# Side-chain changes in a minibinder against an Aegilops tauschii protein

The target is the ubiquitin-like protease family profile domain-containing protein from Aegilops tauschii.

Target sequence, possibly a single domain: MLLFPALQKLGAAPHDSHWYVLSLNLKAKRFEVLDSLHEEDSPSLIEHATRYMNAIKKAWLIAYKDSHKQIQDYELVYIDVLKQENGIDCGFFTLMFLELWNGKNNPAFTHDQVPALKKILTLRWLNHTHNKCKQWSHHLFGNNS

Starting minibinder: NRSLKEVVDLFLKAREAKESGNSEELDKFAKEAFEKLREILDSDDDDVSDDDKIMANILMAFLVHLLAN

Co-folded model of the target and the binder:
Amino acid sequence: MLLFPALQKLGAAPHDSHWYVLSLNLKAKRFEVLDSLHEEDSPSLIEHATRYMNAIKKAWLIAYKDSHKQIQDYELVYIDVLKQENGIDCGFFTLMFLELWNGKNNPAFTHDQVPALKKILTLRWLNHTHNKCKQWSHHLFGNNS
Amino acid sequence: NRSLKEVVDLFLKAREAKESGNSEELDKFAKEAFEKLREILDSDDDDVSDDDKIMANILMAFLVHLLAN
């Protein structure tokens, strides 16, 4: 299973950006959207995720040309996940989805757990990034242990 | 994009090294590919398009998956 952190620009300013997760599930033969803000019928989410999926399919034809696994017929499936209750938490929810999504069971956490989980992720971030920059993508890929 | 083409070539070499069980070559080619991808993603140059950065992120995820599996 491949996980793609996705950035959707909702406006011209940097703070008008929304993070979500697009998953390529080779076992289930589908793409999966995990979005803490938008609902399943959001036209802007569907448009952005479809463009991203098509770019992934194009890249697969180049990088995995000789693979027995071909992804051209995979469809996009919306995964019903916990929703953020404010406009600023999409980064935290994205990190939780990247940590917990296994391709089968929805990420198992509740609103009551969010304050404690934010403290845990903040402590992990401080421990792994003490001598490095503020690039969260480095930690997501480097923390794949 | 010529830089992205170089990353694809390095990725294919990393896949071949993994299939051959050559972990030293796998680590070498993967490191070179990550360095080039980070340069593309960190670029402030207007000549690097949004499509180039999208493709760089996709190749980054492919490379992480290759190393993890």

All structures and outcomes below were predicted by a structural model, so they are plausible but have not been checked by experiment.

## Helices 1 and 3 against the target's hydrophobic surface

The first trial, R15I in binder helix 1, gave a far poorer predicted binder. Arg15 had hydrogen-bonded to the backbone of target Ala63 and rested against Tyr64, whereas the variant could not be placed reliably. Isoleucine lacks a side-chain donor, and its β-branched shape suits a helix less well, so either could have contributed.

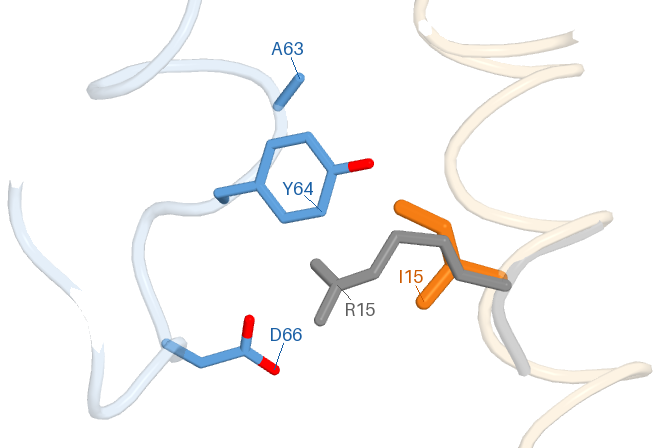
R15I overlaid on the earlier pose near target Ala63, Tyr64 and Asp66, with the old side chain gray, the new one orange and target residues blue. Throughout, dashed lines are the polar contacts of just the one model drawn; the text follows the consensus of the predictions, so the two can differ.

I58V, in binder helix 3, produced a better predicted binder and became the parent sequence. Valine kept isoleucine's contacts with target Tyr52, Ala55 and Ile56 but gave up Phe4, while binder Met55 gained a contact with target Ala55. Trimming one carbon may have let the helices sit together more comfortably.

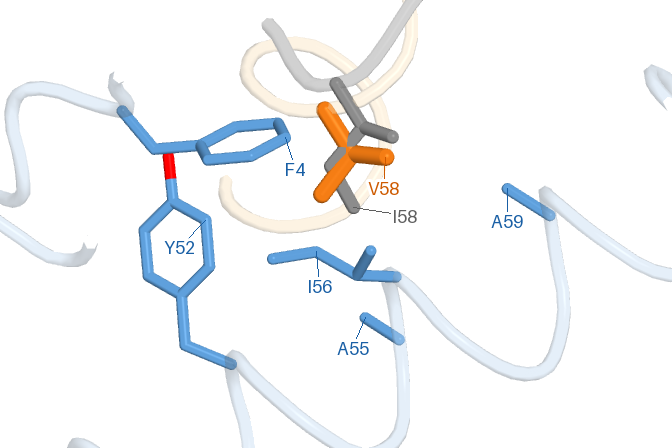
I58V beside target Phe4, Tyr52, Ala55, Ile56 and Ala59.

With F62I, predicted binding stayed about level, and the change was not kept. Binder Phe62 had spanned target Leu2, Phe4, Ile56, Ala59, Trp60, Ala63 and Tyr64. Isoleucine reached only Phe4 and Tyr64, and binder Phe11 lost target Tyr64. However, binder Phe34, Val64 and Leu67 picked up target His139, Leu140 and Trp136, respectively, which suggests that a shifted pose made up for the lost packing.

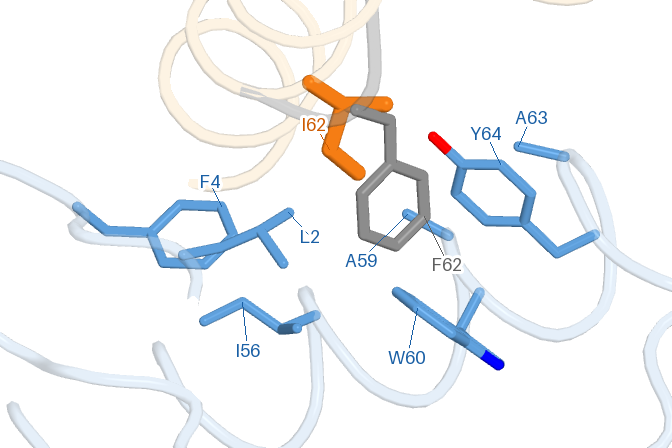
F62I among target Leu2, Phe4, Ile56, Trp60 and Tyr64.

Combining F62V with H65I yielded a design expected to be a much weaker binder. The changes removed both the broadly packed Phe62 ring and the His65 ring that lay against target Leu2, and no dependable binding mode emerged. Smaller, branched side chains probably covered this surface poorly, though neither can be blamed individually.

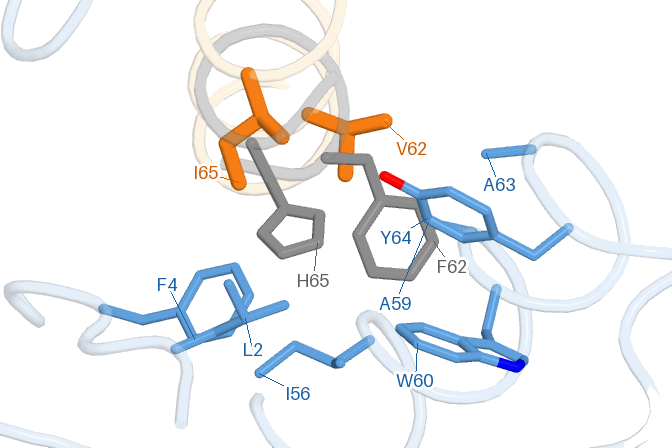
F62V and H65I near target Leu2, Phe4, Trp60 and Tyr64.

## Helix 3 along the target's helix and strand

V58L made the design a far poorer predicted binder. Binder Val58 had fitted against target Tyr52, Ala55 and Ile56, but with leucine the arrangement of the complex became uncertain. Since the equally large isoleucine had been tolerated, shape is a likelier cause than volume alone: leucine branches farther from the backbone and may have crowded the target helix.

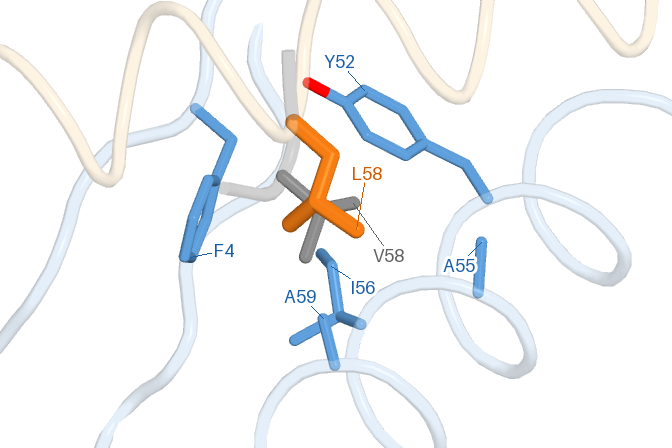
V58L facing target Phe4, Tyr52, Ala55, Ile56 and Ala59.

The next trial paired N57S with V58T, and the result was expected to be a much weaker binder. Binder Asn57 had only grazed target Tyr52, while Val58 sat in the hydrophobic patch. The variant had no trustworthy pose. Threonine resembles valine in shape but brings a hydroxyl that may be costly to bury, although an effect of N57S cannot be excluded.

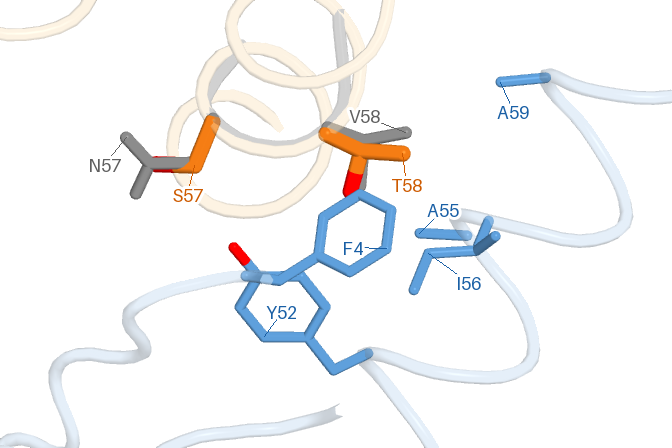
V58T and N57S superimposed on the earlier pose, with target Tyr52, Ala55 and Ile56.

A far poorer predicted binder came from D51G. Binder Asp51, early in helix 3, had formed a salt bridge with target Arg51, and the glycine variant found no convincing placement. Glycine removes the charge and also tends to loosen helices, so both effects were possible.

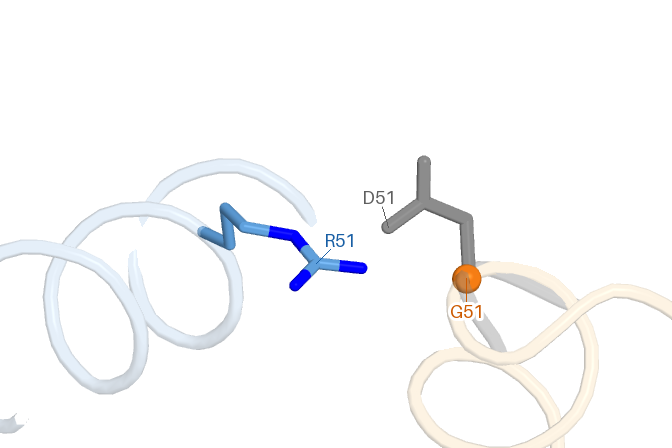
D51G laid onto the earlier pose beside target Arg51.

D50Q together with V58I was expected to make a much weaker binder. Binder Asp50 had only brushed target Arg51, and the variant's contacts could not be assigned with confidence. Restoring isoleucine undid the earlier gain against target Tyr52, Ala55 and Ile56, and removing a negative charge near Arg51 may have added to the cost. The trial did not separate the two.

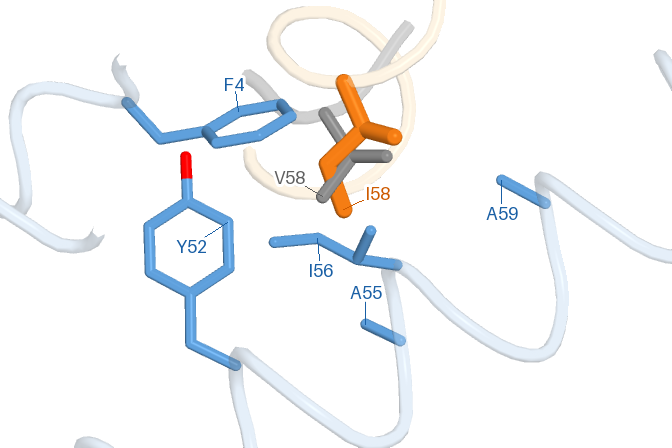
V58I next to target Phe4, Tyr52, Ala55, Ile56 and Ala59.

D51W led to a far poorer predicted binder. Tryptophan could not reproduce the salt bridge to target Arg51, and the docking was again unresolved. With both a tiny and a bulky replacement faring badly, loss of the carboxylate is the simplest shared explanation.

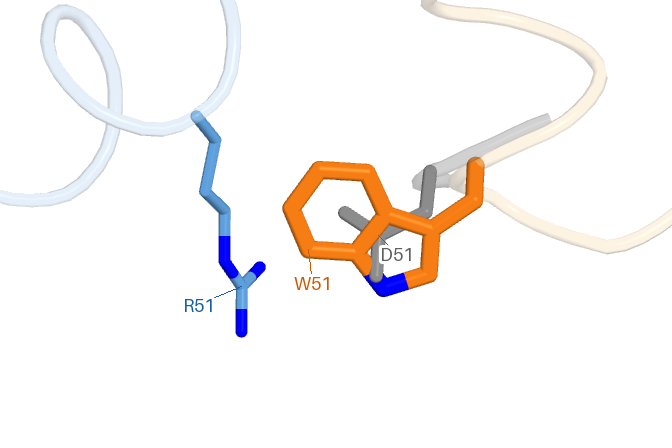
D51W alongside target Arg51.

Farther along helix 3, A61T gave a design expected to be a stronger binder, and it joined Val58 in the parent sequence. Both alanine and threonine leaned on Phe4 in the target's strand. The larger side chain may have filled that space more fully, but the unchanged contact partner leaves the gain unexplained.

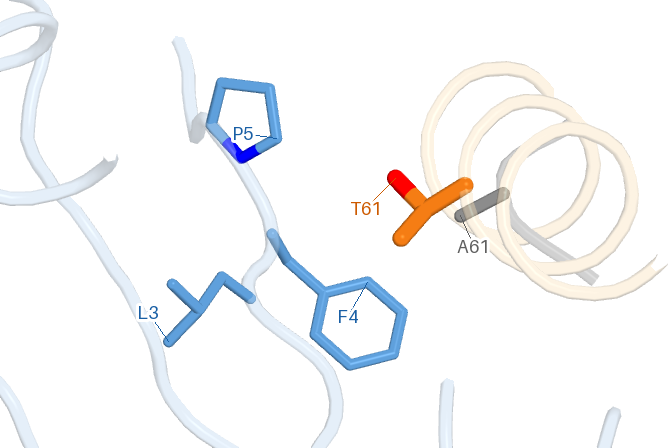
A61T by target Leu3, Phe4 and Pro5.

## Helix 1 and the edges of the interface

R15T with N57L resulted in a much poorer predicted binder. In this parent sequence, Arg15 hydrogen-bonded to the backbone of target Ala63 and formed a salt bridge with Asp66. Threonine held no lasting contact, and binder Phe11 lost target Tyr64. Binder Leu57 met target Ala6, where asparagine had skimmed Tyr52. A second β-branched residue at position 15 is a plausible culprit, but N57L was never tested alone.

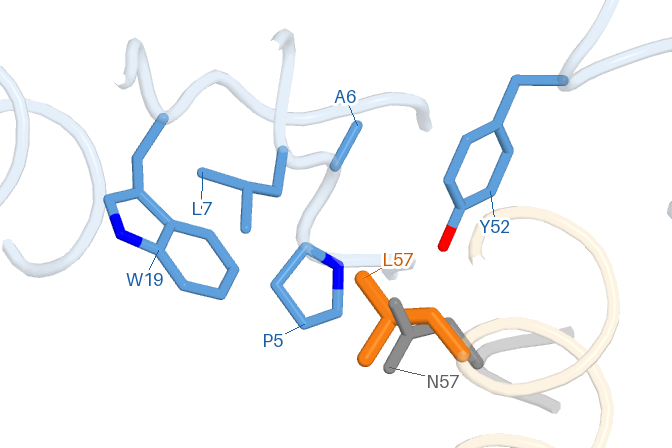
N57L near target Pro5, Ala6, Leu7, Trp19 and Tyr52.

M60R, in helix 3, was expected to bind about as well as the parent sequence and was not adopted. Neither methionine nor arginine engaged the target consistently, which probably explains why the added charge was tolerated. Binder Phe11 lost its contact with target Tyr64 at no evident cost.

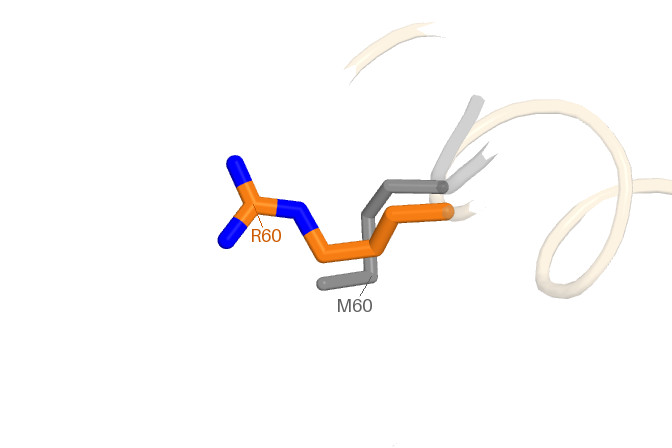
M60R, with no target residue close enough to be drawn.

V8M and V64N together made a better predicted binder, and both entered the parent sequence. In binder helix 1, Val8 had scarcely reached target Ile62, whereas the longer, flexible methionine lay across Ala59, Ile62 and Ala63. Binder position 64 had no persistent contact before or after. The added hydrophobic packing is an attractive explanation, but neither change was isolated.

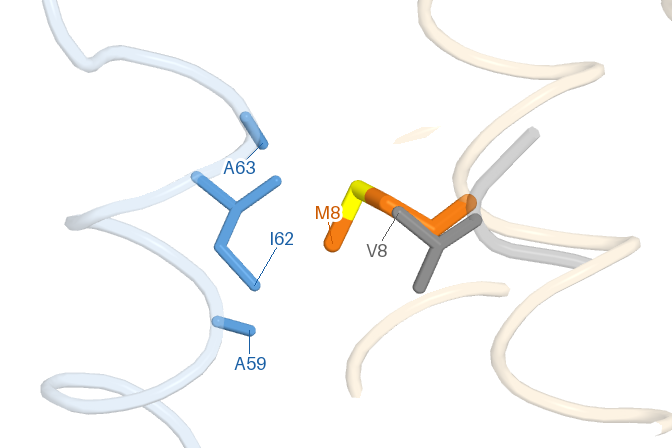
V8M opposite target Ala59, Ile62 and Ala63.

The pair D42Q and L59I left predicted binding essentially unchanged and was set aside. Binder Asp42, in helix 2, had a glancing contact with target His138, as did binder Leu59 with target Ala59. Both contacts disappeared, while binder Val58 gained target Phe4. Such marginal contacts probably contributed little.

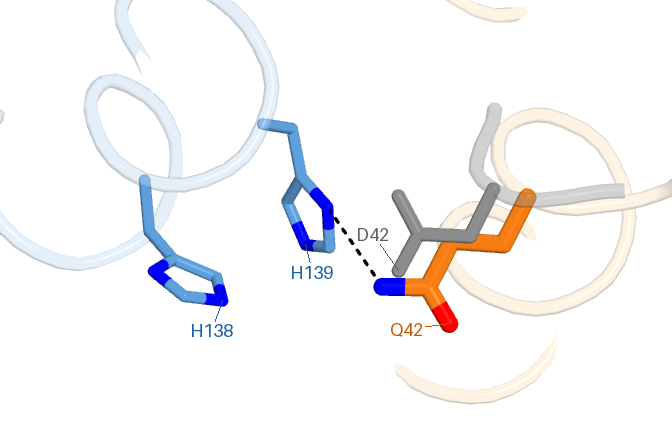
D42Q near target His138 and His139.

R15Y was neither a better nor a poorer predicted binder, so arginine stayed. Tyrosine gave up the hydrogen bond to the backbone of target Ala63 and formed no stable contact in its place. That bond therefore looked dispensable in this parent sequence. The earlier losses with isoleucine and threonine might reflect β-branching in the helix, or an interface that was then less forgiving.

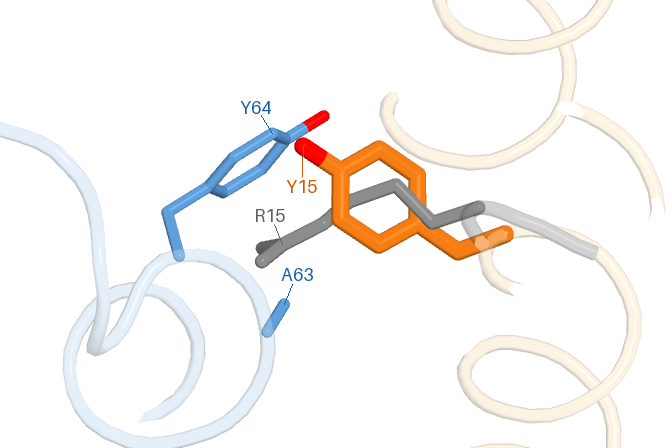
R15Y beside target Ala63 and Tyr64.

R15K gave a comparable predicted binder and was not carried forward. Lysine preserved the hydrogen bond to the backbone of target Ala63 and added packing against Tyr64, as suits a long, flexible donor. Those contacts brought no clear advantage, consistent with a position that by then accepted several side chains.

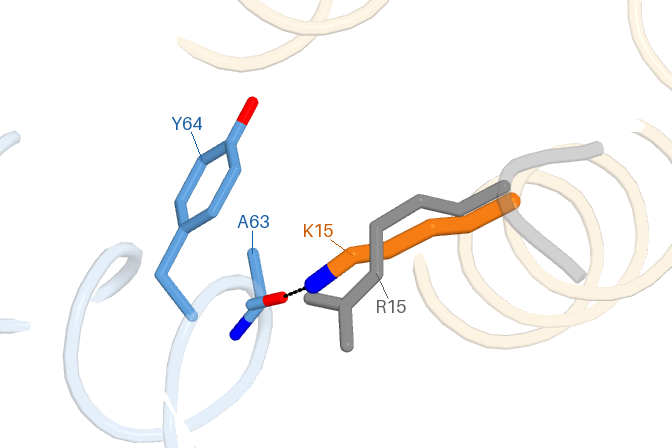
R15K beside target Ala63 and Tyr64.

## The interface as a whole

The best design carried V8M, I58V, A61T and V64N. Its interface was modelled with confidence, and it was expected to be a much stronger binder than the starting design.

Final sequence: NRSLKEVMDLFLKAREAKESGNSEELDKFAKEAFEKLREILDSDDDDVSDDDKIMANVLMTFLNHLLAN

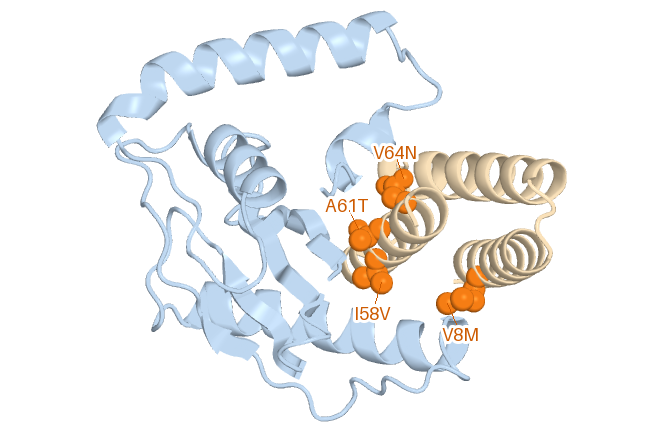
The final complex, with the target pale blue, the binder pale orange and side chains that differ from the start shown as orange spheres.

The predictions favor a binder that covers the target's hydrophobic surface, from strand residues Leu2 and Phe4 across to the stretch from Tyr52 to Tyr64. Binder helix 3 carries most of this, with aromatic Phe62 spanning strand and helix and compact Val58 against target Tyr52, Ala55 and Ile56. Binder Ile54 and Met55 add packing, Thr61 and His65 cover the strand, and acidic Asp51 pairs with target Arg51.

On binder helix 1, they favor hydrophobic side chains around target Ala63: Phe11, Leu12 and probably the longer Met8. Position 15 accepted arginine, lysine or tyrosine in the final background.

In the binder, the predictions argue against losing the charge at 51, placing leucine at 58, or using isoleucine at 15. On the less direct evidence of paired changes, they also disfavor threonine at 15 or 58 and replacing both rings at 62 and 65 with branched aliphatic side chains.